# Designing a minibinder against a Helicobacter DUF177 protein

A phenylalanine on a surface loop, just past a short strand, marked one end of the binding site on the DUF177 domain-containing protein from Helicobacter. The starting minibinder had 70 residues and faced this target with two helices. All structures and changes in binding described here were predicted by computation, not measured.

Target sequence: MRIEFRKITEKPKQIHLIYDNKQSEIMLENEYIELQGEIMRQDSKLVIFRGSIKGNLELICSLSGNEFDAKIDESLVLYFSDGIWESQSQSKAINSLDVIEFFDGFIDFDFVLTSELESIRLDYNIKE

Starting binder sequence: SKEEIIELIEKREEEIKEFIEDYYKKLKKLPEEEKKAYERRFKRKLMRIIRRFEFLVEQLEKAIEEEEKQ

The predicted pose of the binder on its target:
């Protein structure tokens, strides 16, 4: 799942990507996550995604150590750069550690979704 | 380009060091009962940063391979 930086304009474009066992070796058959929101160019190099990450994942309860099925629904803002992004004095306070740089002209959503999945699995998850 | 990715890797290493140093400074100032929650948030953020750094290294390896084919 890849999107070319050149095709992203300042007009918001709707994004709906599903990531499941067919695209990922690390996901179970009944697991999925979906990324839904808007993507738009902020400047010559920087692209912003604003939306949500939703899904169904098997997580480990941090208290009991037992597996449980969890529904995920979180707000998500991501920053993508076409090559090196240089913070400028007129930029909003975007931390460079929050920017994902790509060097082949494409946003690699397989990496993006895998990275978010791993972050959720390592969080402090409680079965309720 | 390969040179761009090398430059960013060096810059990112320094930024990560500063992030870790800032964590320890803030941790020392927190009340004892707040330290565990702060440590968990730090670990989550650090893991994201490490994965993105590993991704930069992978992109460098790709760029080197493409250069050698040409």
């Amino acid at each position: 799942m890849r999107i070319e930086f050149r095709k992203i304009t300042e007009k918001p474009k709707q994004i709906h990507l599903i990531y499941d066992n067919k695209q990922s070796e690390i996901m179970l058959e009944n697991e999925y996550i979906e990324l839904q929101g808007e993507i738009m160019r902020q400047d010559s190099k920087l692209v912003i995604f604003r939306g949500s990450i939703k899904g169904n994942l098997e997580l480990i309860c941090s208290l009991s150590g037992n597996e449980f099925d969890a529904k995920i629904d979180e707000s998500l803002v991501l920053y993508f750069s076409d090559g090196i992004w240089e913070s400028q004095s007129q930029s909003k306070a975007i931390n460079s550690l929050d920017v994902i740089e790509f060097f082949d002209g494409f946003i690699d959503f397989d990496f993006v979704l895998t990275s978010e999945l791993e972050s959720i699995r390592l969080d402090y998850n409680i079965k309720e | 380009s390969k040179e761009e990715i090398i430059e960013l890797i060096e810059k990112r290493e320094e930024e990560i060091k500063e992030f870790i140093e800032d964590y320890y400074k803030k941790l020392k100032k927190l009340p004892e009962e707040e330290k565990k929650a702060y440590e968990r948030r730090f670990k989550r953020k650090l893991m994201r940063i490490i994965r993105r750094f590993e991704f930069l290294v992978e992109q460098l390896e790709k760029a080197i391979e493409e250069e050698e084919k040409q």

That phenylalanine was target F103. Each variant was compared with the baseline, meaning the best design up to that point.

## 1. R52->Y

Binder R52, on helix 2, hydrogen-bonded to the backbone of target L97 and lay against target I100 and F111. Tyrosine was predicted to impair binding and was not kept. The variant could not be placed reliably on the target, so losing the backbone bond was only a possible cause.

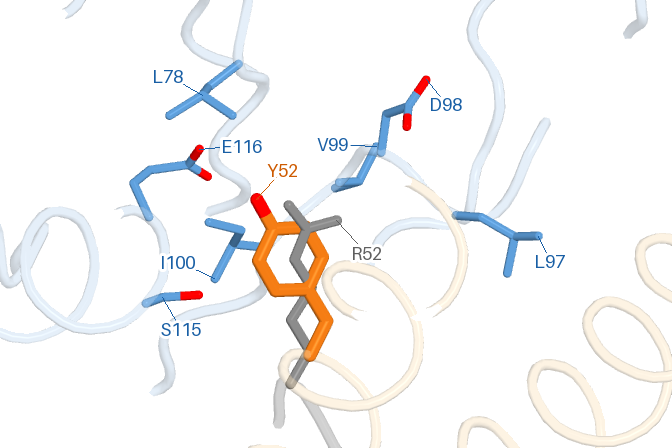
R52->Y near target L97, I100 and S115, with the old side chain gray, the new one orange and target residues blue. Each close-up shows one of several predicted models, with close polar atoms joined by dashes; some don't hold up in repeat predictions, and the text doesn't count them.

## 2. E61->L

Binder E61, on helix 2, had no lasting contact with the target. Predicted binding was improved, and this variant became the baseline. Leucine made no steady contact either, and binder R12 stopped resting on target L97. The contacts did not explain the gain.

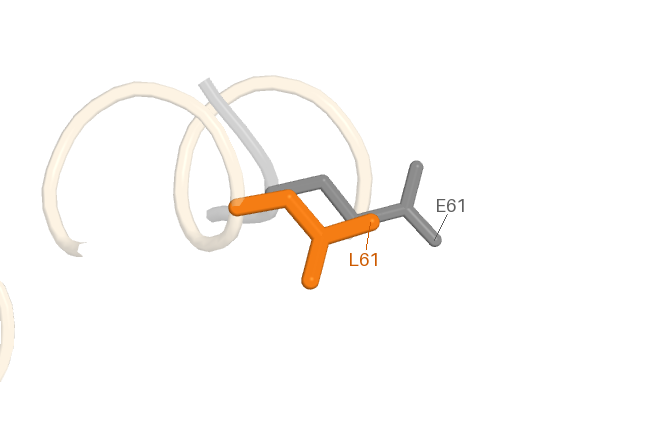
E61->L, with no target residue close enough to be drawn.

## 3. L56->M

Binder L56, on helix 2, leaned on target F103. The mutation was computed to be unfavorable, so leucine stayed. Methionine still met F103, now joined by binder L60, and binder R12 gained a bond to the target W85 backbone. However, binder E4, I5 and L8 lost their respective contacts with target I84, F103 and E101, suggesting a cost to the fit of helix 1.

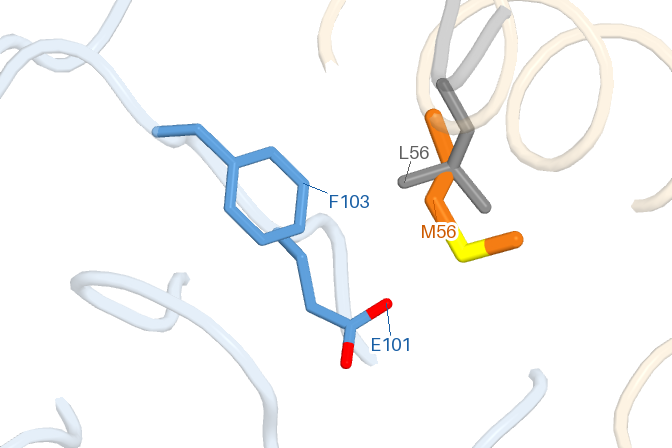
L56->M beside target E101 and F103.

## 4. Q59->I

Binder Q59, on helix 2, hydrogen-bonded to the backbone of target E101 and F103. Isoleucine was expected to hurt binding severely and was dropped. No dependable model of the complex emerged. A glutamine amide can both donate and accept hydrogen bonds, whereas a hydrocarbon side chain can do neither, so an anchor was probably lost.

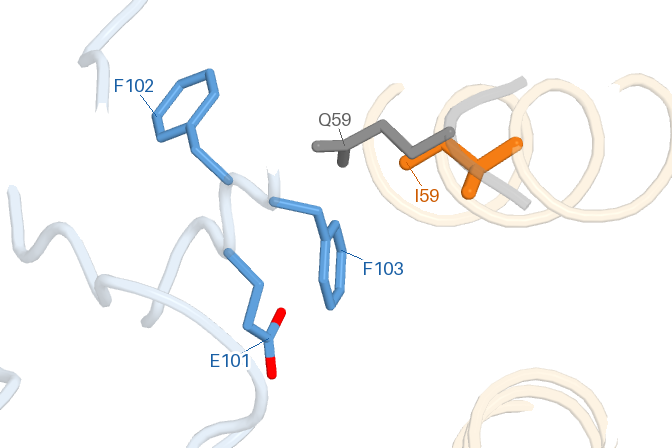
Q59->I beside target E101, F102 and F103.

## 5. R44->Y + R51->H + R52->W

On binder helix 2, R44 formed salt bridges with target E74 and D123, R51 with target E118, and R52 with target E116, in addition to its bond to the L97 backbone. Predicted binding was reduced, and the baseline stood.

Y44 hydrogen-bonded to target E116 and H51 to target E118 and S119, while W52 spread over target L78, D98, V99, I100 and F111. These contacts may not have repaid the positive charge removed opposite an acidic helix, though no single mutation could be blamed.

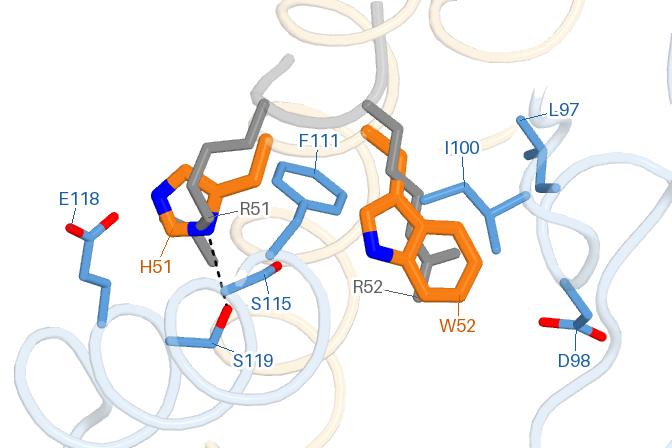
R52->W and R51->H near target I100, F111, E118 and S119.

## 6. R44->Q

Binder R44 paired with target E74 and D123. Glutamine was computed to be favorable and entered the baseline. It gave up the salt bridges but stayed against D123 and hydrogen-bonded to it, while binder R48 gained contact with target S119. A shorter, neutral side chain apparently sufficed, perhaps because exposed salt bridges often barely repay the cost of shedding water and immobilizing a long side chain.

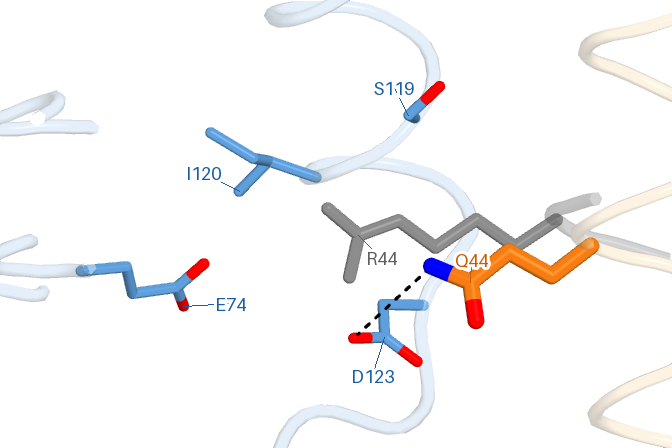
R44->Q near target E74, S119 and D123.

## 7. R52->Y + L56->M + E58->K

Binder R52 bonded to the target L97 backbone and touched I100. Binder L56 only grazed target E101 and F103, and E58, also on helix 2, had no regular partner. The combination was predicted to improve binding, and all three mutations were carried forward.

Y52 covered target D98, V99, I100 and F111, while binder M56, Q59 and L60 gathered against target F103. K58 made no steady contact. Broader burial of nonpolar surface was a plausible reason. Yet R52->Y and L56->M had each been unfavorable alone on earlier baselines, so the gain could have depended on their pairing, on K58 or on the changed background.

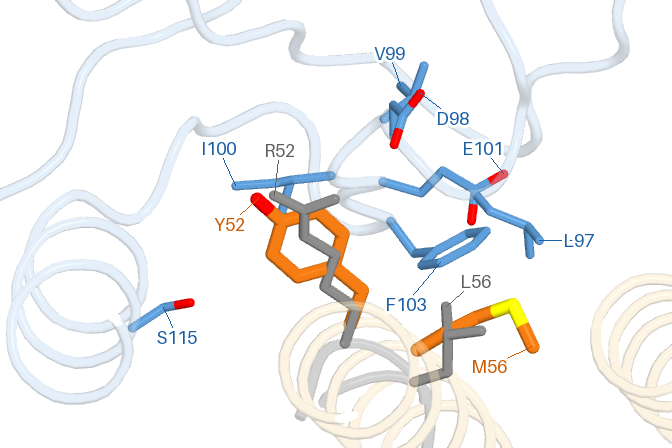
R52->Y and L56->M near target D98, V99, I100 and F103.

## 8. R48->K

Binder R48, on helix 2, formed a salt bridge with target D98. Predicted binding was essentially unchanged, and arginine was retained. Lysine merely brushed target D98 and S119, which suggested that this salt bridge contributed little.

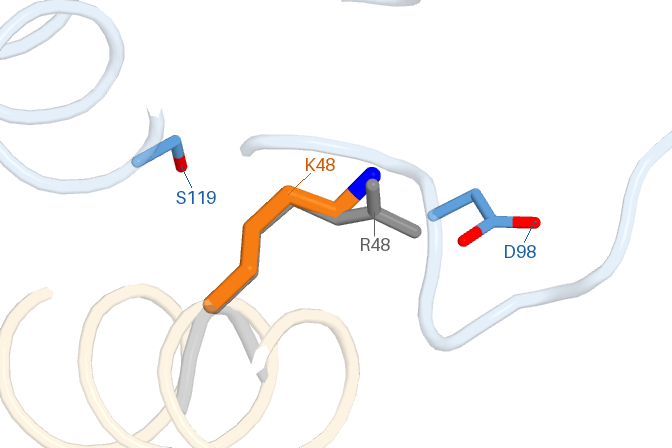
R48->K beside target D98 and S119.

## 9. R12->L

Binder R12, on helix 1, formed a salt bridge with target E101. Leucine was predicted to impair binding greatly and was discarded. The binder's position on the target became uncertain. Leucine lacks both the charge and the reach of arginine, so helix 1 probably lost an important tether.

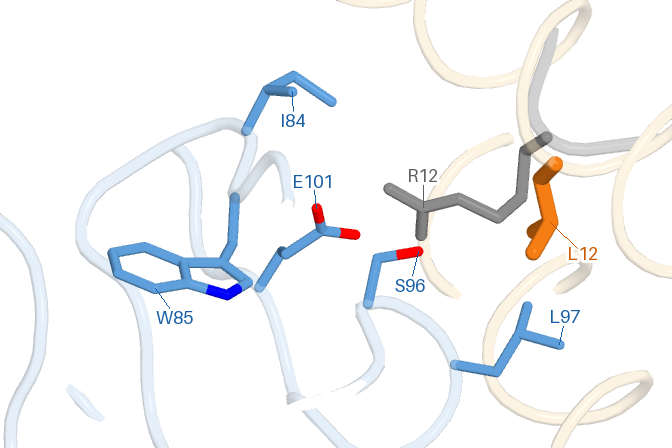
R12->L, laid onto the baseline's pose, near target W85, L97 and E101.

## 10. Y52->R + F55->K + K69->A

On binder helix 2, Y52 covered target D98 through I100 and F111, F55 nestled against target I100, F102 and F111, and K69 had no stable contact. This set was computed to be strongly unfavorable and was not adopted.

R52 regained its bond to the target L97 backbone, and A69 had no partner. K55 formed a salt bridge with target D108 but also lay against F102 and F111, and binder Q59 lost its bond to the target E101 backbone. Putting a charge into an aromatic patch was a likely cost, although no variant isolated it.

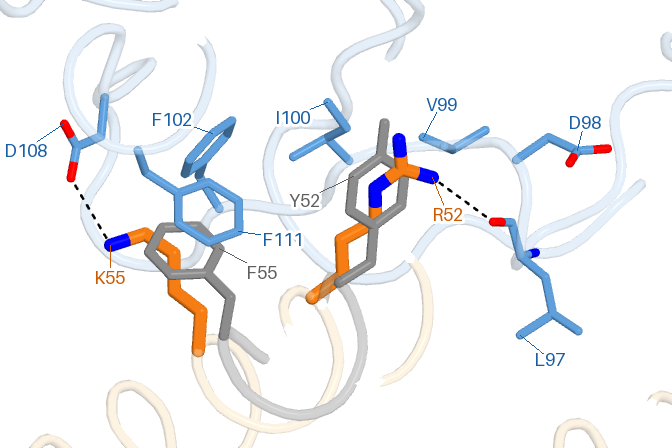
Y52->R and F55->K near target I100, F102, D108 and F111.

## 11. L8->I

Binder L8, on helix 1, rested on target I84. The swap was expected neither to help nor to hurt appreciably, so the baseline remained. Isoleucine touched the same residue, and this contact seemed tolerant of a change in branching.

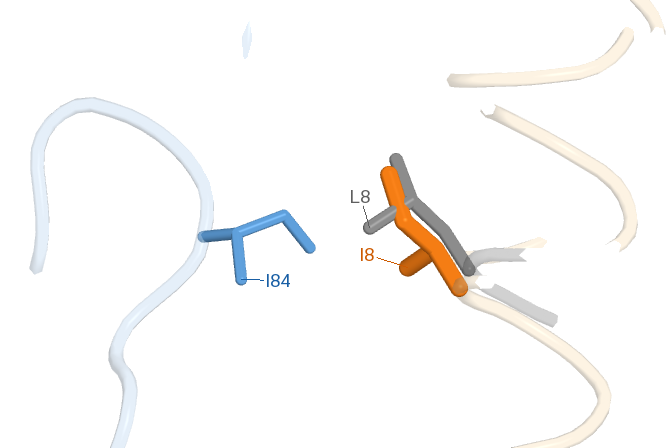
L8->I beside target I84.

## 12. R12->F + E15->N + Q44->R

Binder R12 paired with target E101, its helix 1 neighbor E15 hydrogen-bonded to target S96, and Q44 bonded to target D123. Predicted binding was sharply reduced, and none of the mutations was kept. The modelled complex was too uncertain to show new contacts. Removing R12 could have been enough, as in variant 9, but the other mutations may have contributed.

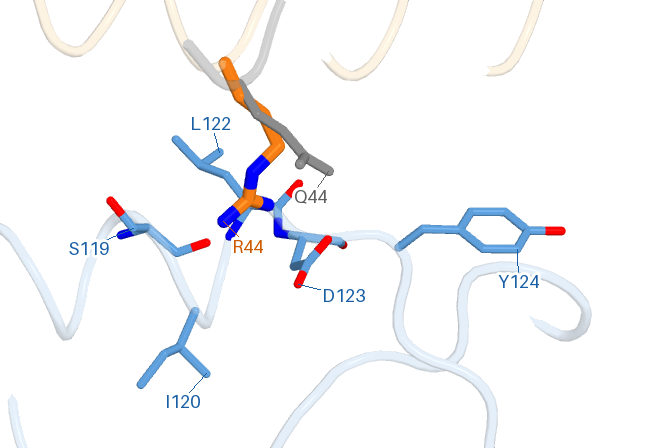
Q44->R, laid onto the baseline's pose, near target S119, L122 and D123.

## 13. Q44->Y + R51->Y + Q59->W

Binder Q44 bonded to target D123, and Q59 to the backbone of target E101 and F103. Binder R51 hydrogen-bonded to target S115 and S119 and formed a salt bridge with E118. Together the mutations were expected to hurt binding substantially, and the baseline held.

Y44 touched target S119 and D123, Y51 target S115 and E118, and W59 target F103 and D104, but the polar bonds at these positions were gone. Binder F55 also left target I100. Aromatic bulk seemed a poor substitute for those bonds, even with a new salt bridge from binder R41 to target D123.

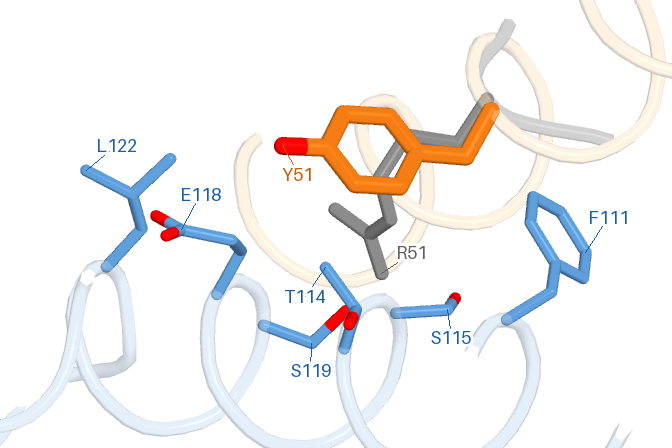
R51->Y near target S115, E118 and S119.

## 14. M47->V

Binder M47, on helix 2, sat against target L122. With valine, predicted binding stayed about the same, and methionine was kept. The shorter side chain scarcely reached L122, while binder R51 gained contact with target F111 and Q44 fitted less closely against target D123. Either the L122 contact mattered little or these shifts offset one another.

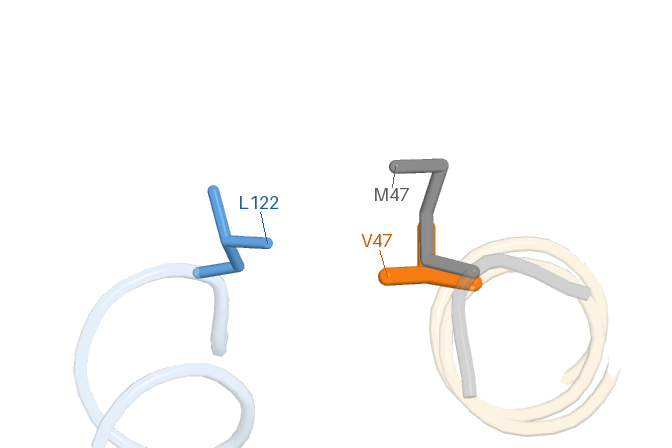
M47->V beside target L122.

## 15. K2->R

Binder K2, at the start of helix 1, did not engage the target consistently. The mutation was computed to be roughly neutral and was not carried forward. Arginine preserved the charge and likewise found no partner. Binder Q44 again loosened against target D123, without evident cost.

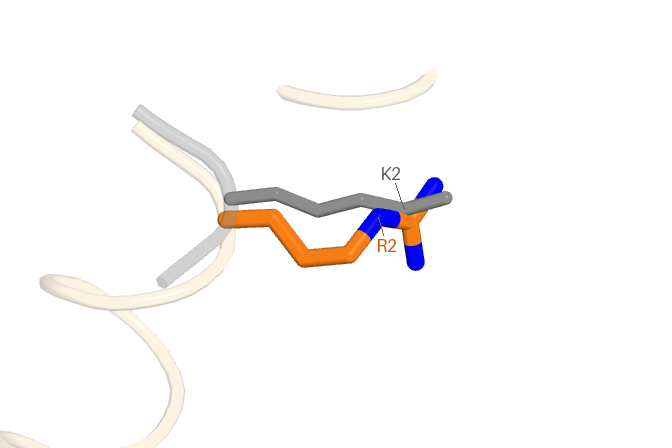
K2->R, with no target residue near enough to appear.

## 16. Q44->R + I49->P + Y52->R

On binder helix 2, Q44 bonded to target D123, I49 touched target L97, and Y52 covered the patch around target I100. The variant was predicted to impair binding markedly and was set aside.

R44 recovered its salt bridges with target E74 and D123, P49 still touched L97, and R52 bonded to the backbone of target L97 and D98 but lost V99 and F111. Proline lacks the backbone NH that a helix needs and may have strained this one, though its effect could not be separated from the two reversions.

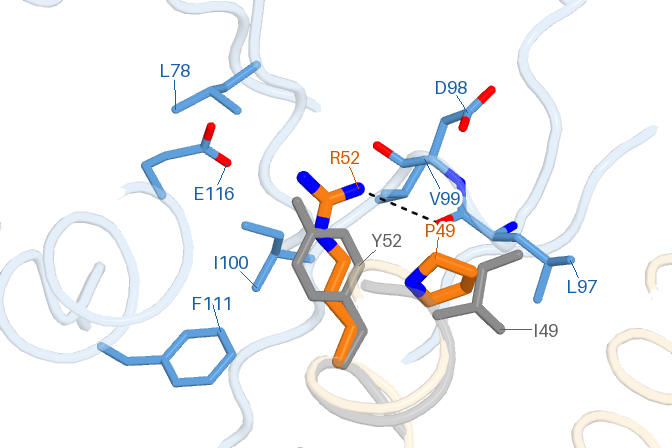
Y52->R and I49->P near target L97, D98, I100 and F111.

## The resulting design

The best design was variant 7, carrying R44->Q + R52->Y + L56->M + E58->K + E61->L. Its predicted binding was far better than that of the starting binder, and its interface was modelled with confidence.

Final binder sequence: SKEEIIELIEKREEEIKEFIEDYYKKLKKLPEEEKKAYERRFKQKLMRIIRYFEFMVKQLLKAIEEEEKQ

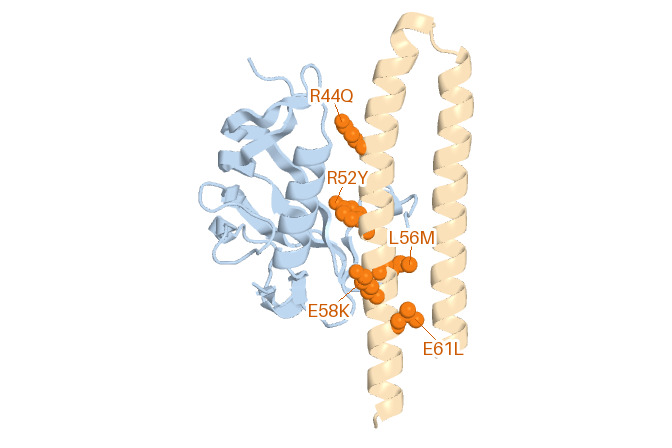
The whole final complex, with the target pale blue, the binder pale orange and side chains that differ from the start as orange spheres.

## What this target wants from a binder

The predictions favored polar anchors around a nonpolar center. The clearest anchors were binder R12, paired with target E101, and binder Q59, bonded to the backbone of target E101 and F103. In the center, the best design set aromatic Y52 and F55 against target I100 and F111, with M56 and L60 against target F103. The support for Y52 and M56 came only in combination, alongside K58.

Along the acidic target helix, the predictions preferred glutamine to arginine at binder position 44, opposite D123. They were also consistent with keeping binder R51 opposite E118, although it was never changed alone. Binder positions 2, 8, 47 and 48 tolerated conservative swaps, and leucine was favored at 61 without steadily touching the target.

The predictions argued most directly against hydrophobic replacements at binder positions 12 and 59. On the weaker evidence of combined mutations, they also discouraged a charge at 55, proline within helix 2, and trading several polar bonds for aromatic bulk.